Side-chain swaps in a minibinder against a bacterial SRPBCC family protein

Target, a bacterial SRPBCC family protein: MVTWHEEKRLDVPIEEAWHIFDRDRLQRLIPGVVQHEVIERKPGVVGSTYRQTYMQGNRLETYIVTDLAYTNQPDFKQNTIGFTLAKIFKLEMTFTLKRLDEKSCQLIYTGKNEGANFVGRSLLSLGGERETEKIVQELLRRVEEEASQLRT

Starting minibinder: DDSRFANGNPDVSPREFYEYVAKKSPKMAALLVKMGDPNAEITEEDEAELQKQKRLFDGTGVNDYLAFLQQHPGYFSEDFTEEDMKEIARAAQ

In silico complex, binder last:
Amino acid sequence: MVTWHEEKRLDVPIEEAWHIFDRDRLQRLIPGVVQHEVIERKPGVVGSTYRQTYMQGNRLETYIVTDLAYTNQPDFKQNTIGFTLAKIFKLEMTFTLKRLDEKSCQLIYTGKNEGANFVGRSLLSLGGERETEKIVQELLRRVEEEASQLRT
Amino acid sequence: DDSRFANGNPDVSPREFYEYVAKKSPKMAALLVKMGDPNAEITEEDEAELQKQKRLFDGTGVNDYLAFLQQHPGYFSEDFTEEDMKEIARAAQ
Repeated sequence: MVTWHEEKRLDVPIEEAWHIFDRDRLQRLIPGVVQHEVIERKPGVVGSTYRQTYMQGNRLETYIVTDLAYTNQPDFKQNTIGFTLAKIFKLEMTFTLKRLDEKSCQLIYTGKNEGANFVGRSLLSLGGERETEKIVQELLRRVEEEASQLRT
Repeated sequence: DDSRFANGNPDVSPREFYEYVAKKSPKMAALLVKMGDPNAEITEEDEAELQKQKRLFDGTGVNDYLAFLQQHPGYFSEDFTEEDMKEIARAAQ
């Protein structure tokens, strides 16, 4: 199992920053995602489902993303999503924003990638920390790009 | 040939990769079987030995290939199973 915990200050008001993490825009943040389709929106968000398409070489891999937790308060916002890639990797990702002041907020990005089966668990134990770090840092870089656009 | 794994070669299957690992480090292959079993008791000694065995692959494309698999999990064949991993690991000893 591989886990991560990253924090980043965003120089954007929390209400504007939260739109960076809209589920309709997740493909802008997650490397390799080429399509995102809403299957079902639920009034309370939790249990909402989405189909994402991920590019693998010349092939497309499709999987279902589920909203597992959701909180939206003026000074604290949080969303957890979960999905399984090709029955091999099970992932959970949590995006948290905490208000710092009128013009800034703190992003806390946490998650885990664990094997969904014997082969997946075996292969993750050999490596995965380095690749996970690359994916996590690329996501944070894309968040900063989106935040930069909001400031202009 | 270690260069087969550089930059995430899609022509190398997960089975071929595991066979390469097993030939180079039979201990690593056995540890990976243990790590795949959810009922196995993973000790501090197991974790330390895993880190030691991983160093045998420094300077190879092994890490590049692992990164490739994590970006392309659809390359896992349904024909590469727990039983196959155990057989390959046992044969390498």

All structures and binding effects described here were computed, not measured.

1. The first step changed the binder from K to F at position 54 and P to D at position 73. K54 had lain against target L126 and hydrogen-bonded to its backbone, while P73 touched target Q56, L85 and F89. The variant ranked lower than the starting design, which remained the reference. No reliable pose emerged. Losing the hydrogen bond or placing a charge beside hydrophobic residues could each have been responsible.

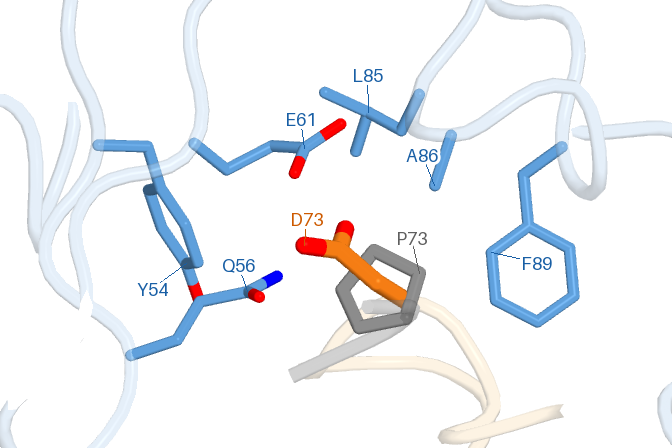
P to D at position 73 near target Q56, L85 and F89, overlaid on the earlier pose, with the old side chain gray, the new one orange and target residues blue. Throughout, dashed lines are the polar contacts of just the one model drawn; the text follows the consensus of the predictions, so the two can differ.

2. Next came V to I at position 33, which touched target F118, and F to W at position 76, which touched target I88, V119 and L123. Predicted binding was essentially unchanged, and the reference stood. Both larger side chains kept the same partners, suggesting room for extra hydrophobic bulk but no reward for it.

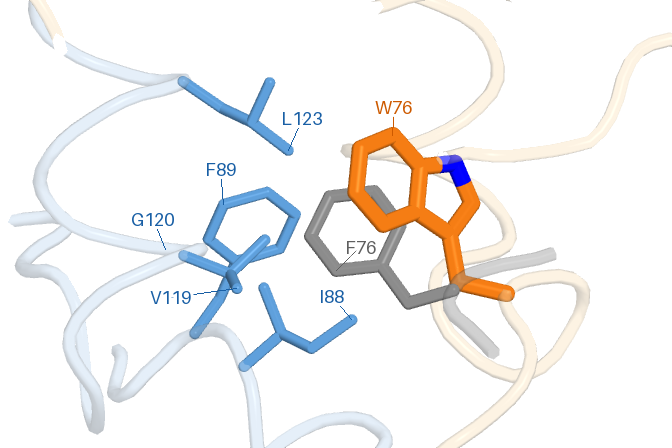
F to W at position 76, with target I88, V119 and L123.

3. This step combined K to E at position 54, beside target L126, with D to E at position 64, which had no stable contact. The pair was predicted to strengthen binding and became the reference. E54 stayed against L126 and hydrogen-bonded to the target G127 backbone, while E64 reached target E131 despite their like charges. The pose shifted, adding a salt bridge from binder D11 to target R59 and contacts from binder P10 and P14 to target Q56 and I88, respectively. This repositioning may explain the gain, though neither swap was tested alone.

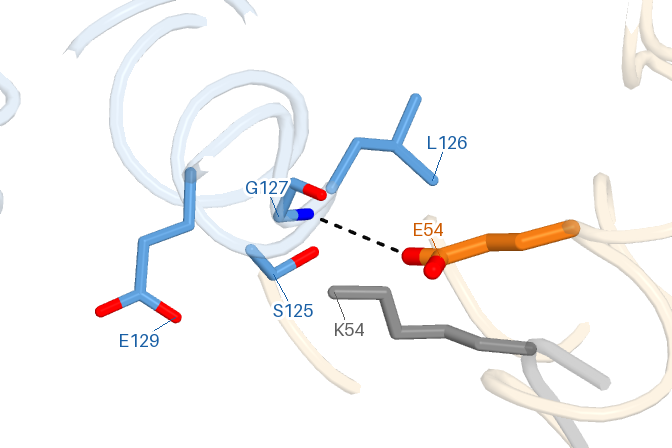
K to E at position 54, with target S125, L126 and G127.

4. The swaps were M to H at position 35, P to W at position 73 and Y to R at position 75. M35 had rested on target S125, P73 now sat against target Y63, F83 and L85, and Y75 grazed target E61, T62, A86 and K87. The result was a predicted loss, and the swaps were dropped. The model could not place the binder confidently. Tryptophan may have crowded the proline site, but the other swaps could also have contributed.

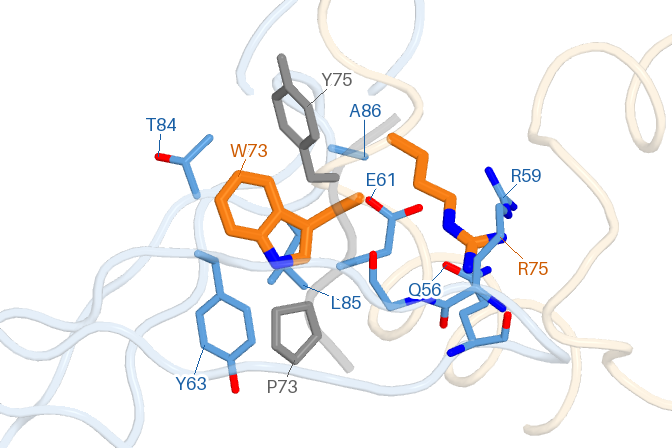
P to W at position 73 and Y to R at position 75, overlaid on the earlier pose near target E61, Y63 and L85.

5. P to M at position 10 accompanied M to Q at position 35. The P10 backbone had hydrogen-bonded to target Q56, and M35 touched target S125. The variant ranked about level and was not kept. M10 leaned on Q56 in place of the hydrogen bond, and Q35 still met S125, a small polar partner that apparently accepted either side chain.

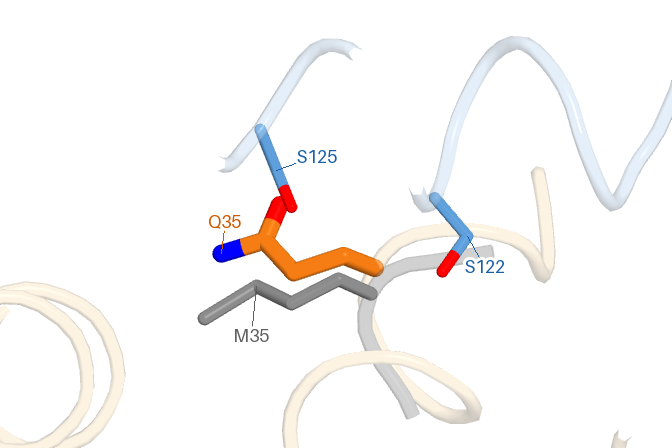
M to Q at position 35, with target S122 and S125.

6. A to M at position 67 was paired with Y to F at position 75. A67 had sat against target E131 and T132, whereas Y75 only brushed the target. The variant was predicted to bind much more weakly and was discarded. It had no dependable pose. Methionine may not have fitted where alanine approached the target helix, although loss of the tyrosine hydroxyl could not be excluded as the cause.

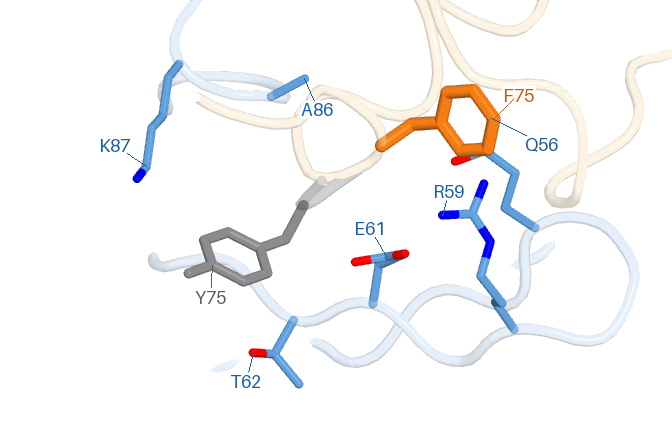
Y to F at position 75, overlaid on the earlier pose near target E61, T62, A86 and K87.

7. The swaps P to N at position 10 and P to V at position 14 replaced residues that contacted target Q56 and I88, respectively. The ranking scarcely moved, leaving the reference in place. In a shifted pose, N10 had no lasting contact, V14 skimmed target L123, and binder D11 lost its salt bridge. New contacts, including binder L50 with target S125, may have compensated.

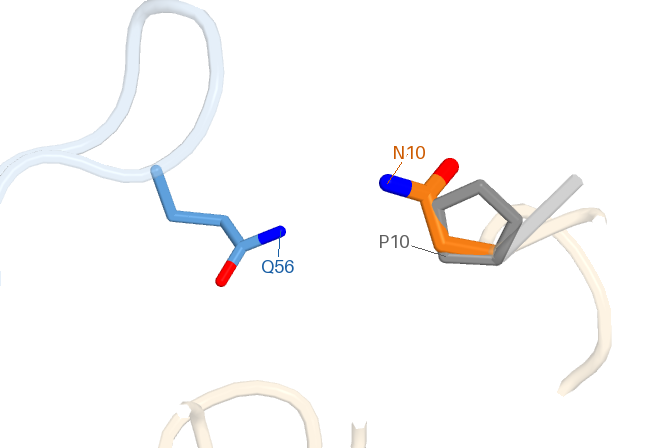
P to N at position 10 near target Q56, with the old binder overlaid on the new pose.

8. This step made L to Y at position 32 and D to T at position 37. L32 had touched target L126 and hydrogen-bonded through its backbone to target S122, while D37 lay at the edge of target F118. The swaps were predicted to weaken binding and were rejected. The pose was uncertain, possibly because tyrosine suited this site less well than a branched aliphatic side chain.

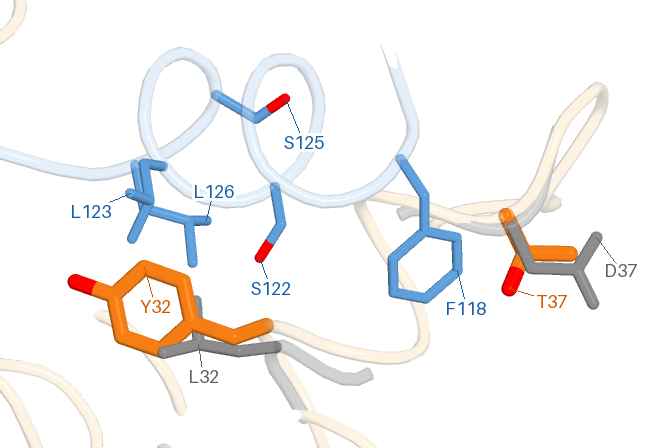
L to Y at position 32 and D to T at position 37, with target F118, S122 and L126.

9. V to W at position 33 was combined with P to F at position 73. V33 had lightly touched target F118 and S122, and P73 lay against target Y63, F83 and L85. A large predicted loss followed, so the reference stayed. No convincing pose formed. All three replacements of P73 had coincided with an uncertain pose, suggesting that its compact, rigid ring mattered, though each came with other swaps.

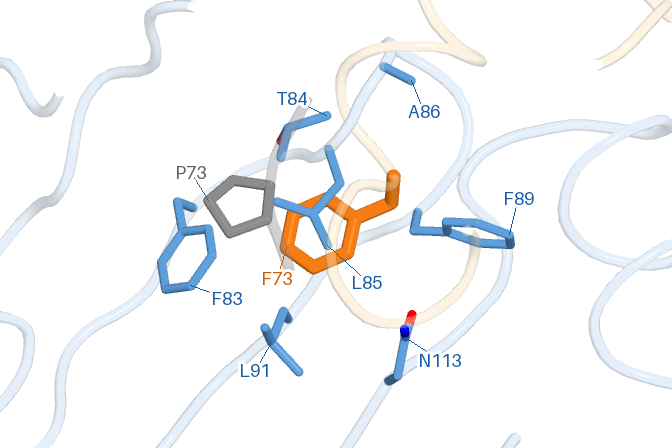
P to F at position 73, overlaid on the earlier pose near target F83, L85 and F89.

10. Three swaps came together: E to K at position 54, N to Y at position 63 and Q to N at position 70. E54 had contacted target L126 and G127, and N63 target E131. Q70 touched target F89 and L124, with a backbone hydrogen bond to target N113. The modelled interface improved greatly, and this variant became the reference. Y63 spread across target L126, G127, G128 and E131. N70 kept the bond to N113 and added one to target T132, while the restored K54 still touched L126. A ring covering the glycine loop and a well-placed short amide were both plausible contributors. Glutamate at position 54 was evidently dispensable.

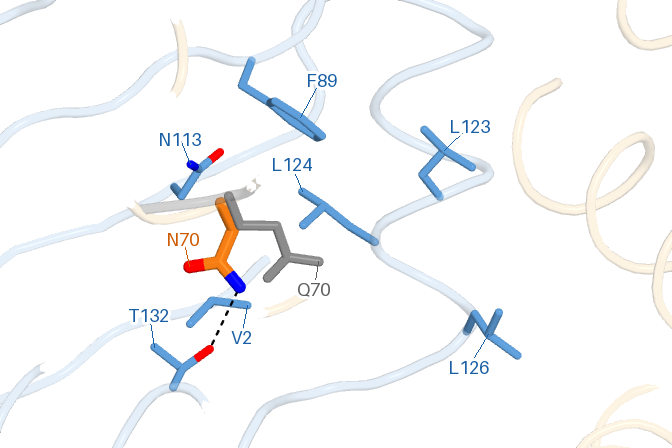
Q to N at position 70, with target F89, N113, L124 and T132.

11. The next swaps were E to R at position 64, beside target E131, and F to Y at position 76, against target I88. Predicted binding held roughly steady, and neither was retained. R64 still touched E131, and Y76 met target R59 instead. Removing the like-charge pairing brought no net benefit, perhaps because binder Y75 also lost a hydrogen bond to R59.

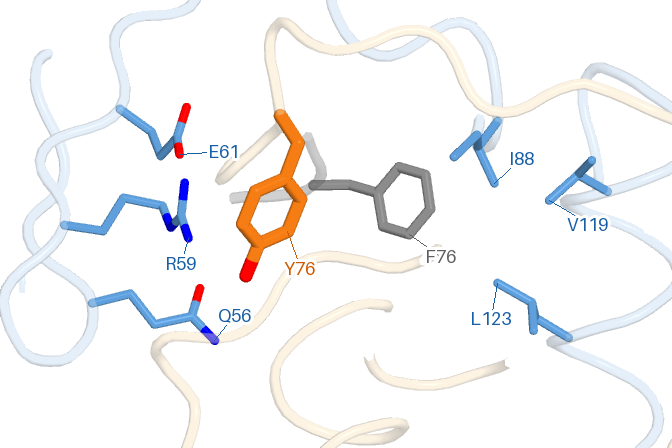
F to Y at position 76, with target R59 and I88.

12. L to M at position 32 was tried with E to F at position 64. L32 had contacted target S122, S125 and L126, and E64 target E131. The variant ranked far lower and was set aside. The pose moved, and M32 exchanged S125 for target L123. F64 made no persistent contact, and binder Y63 lost target G128 and E131. Disruption of this patch may have driven the loss.

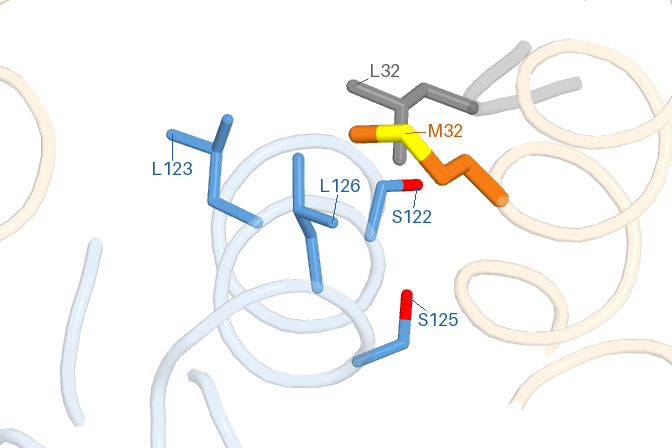
L to M at position 32, with target S122, L123, S125 and L126.

13. H to I at position 72 replaced a residue that touched and hydrogen-bonded to target Y54, and F to L at position 76 replaced one resting on target I88. There was no clear predicted change, and the reference was kept. I72 met target Y54 and I135, while L76 moved to target E61, L85 and A86. New packing may have offset the lost hydrogen bond.

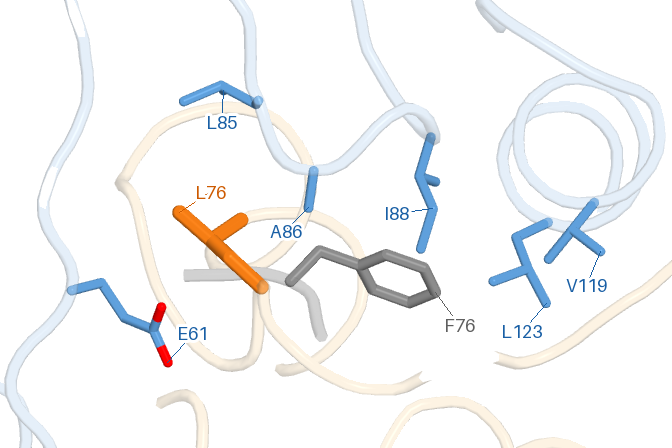
F to L at position 76, with target E61, L85, A86 and I88.

14. This step paired S to P at position 13, which grazed target R59, with E to D at position 64, which touched target E131. The modelled interface deteriorated sharply, and both were discarded. Neither new residue held a contact, and binder Y63 again lost target G128. Together with steps 3, 11 and 12, this suggested that position 64 needed a long, flexible side chain more than a particular charge. The new proline might also have strained its loop.

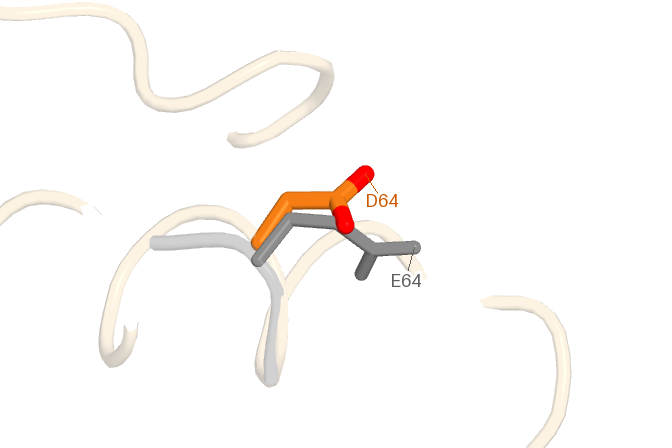
E to D at position 64, with the old binder overlaid on the new pose and no target residue close enough to draw.

15. A to K at position 48 and D to E at position 58 altered residues with no regular target contact. The variant was predicted to bind more tightly and became the reference. Neither new side chain engaged the target. Binder N9 gained contact with target Q56 and a hydrogen bond to the target G57 backbone, while other contacts were lost. The contacts did not clearly explain the gain.

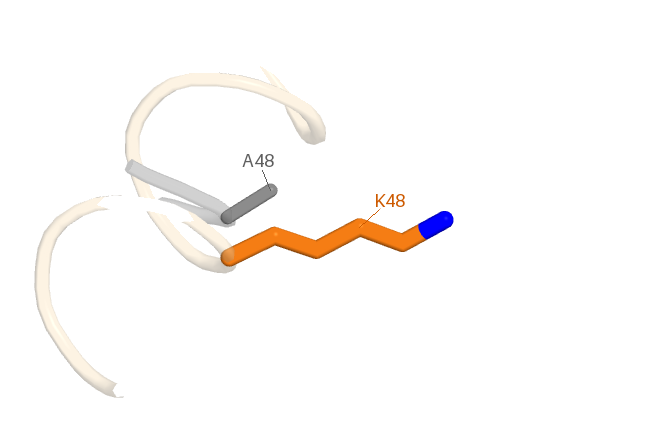
A to K at position 48, with no target residue close enough to draw.

16. V to Q at position 12 was joined by G to R at position 36. The old residues had made backbone hydrogen bonds to target Q56 and R121, respectively. The pair was predicted to weaken binding severely and was not adopted. No trustworthy pose remained. Arginine may have crowded a close backbone approach and repelled R121, although its effect was not isolated.

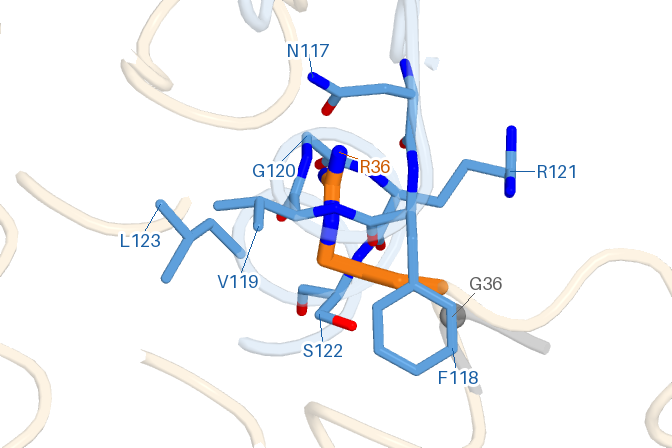
G to R at position 36, overlaid on the earlier pose near target F118, R121 and S122.

The best design came from step 15. It ranked far higher than the start, had a confidently predicted interface, and carried K48, E58, Y63, E64 and N70 as its changes.

Final minibinder: DDSRFANGNPDVSPREFYEYVAKKSPKMAALLVKMGDPNAEITEEDEKELQKQKRLFEGTGVYEYLAFLNQHPGYFSEDFTEEDMKEIARAAQ

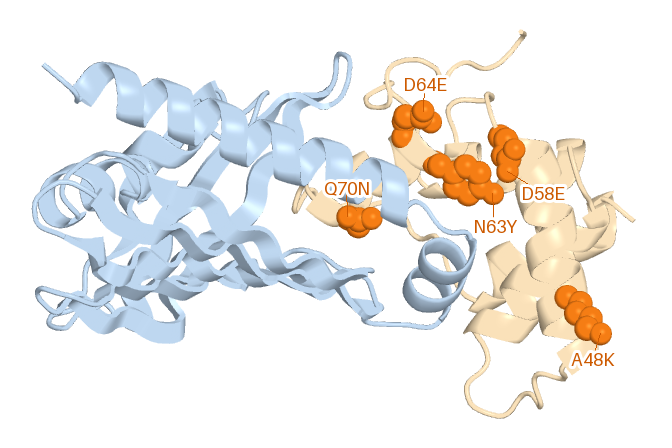
The final complex, with the target pale blue, the binder pale orange and side chains that differ from the start as orange spheres.

The predictions favored hydrophobic coverage of the target helix from F118 to L126. Binder F17, M28, L32, V62 and L66 gathered around target L126, while binder V33, F80 and M85 covered target F118 and V119. Beside this patch, the preferred combination was an aromatic Y63 over the target's G127 and G128, a long polar side chain at position 64, a small A67, and N70 hydrogen-bonded to target N113 and T132. Binder P73 sat against target F83 and L91, and the loop from binder N9 to V12 supplied polar contacts to target Q56, G57 and R59. Binder position 76 accepted several aromatic or aliphatic residues.

The predictions argued against replacing binder L32 or P73, enlarging G36 or A67, and using aspartate or phenylalanine at position 64. Each of these cautions rested on swaps made in combination.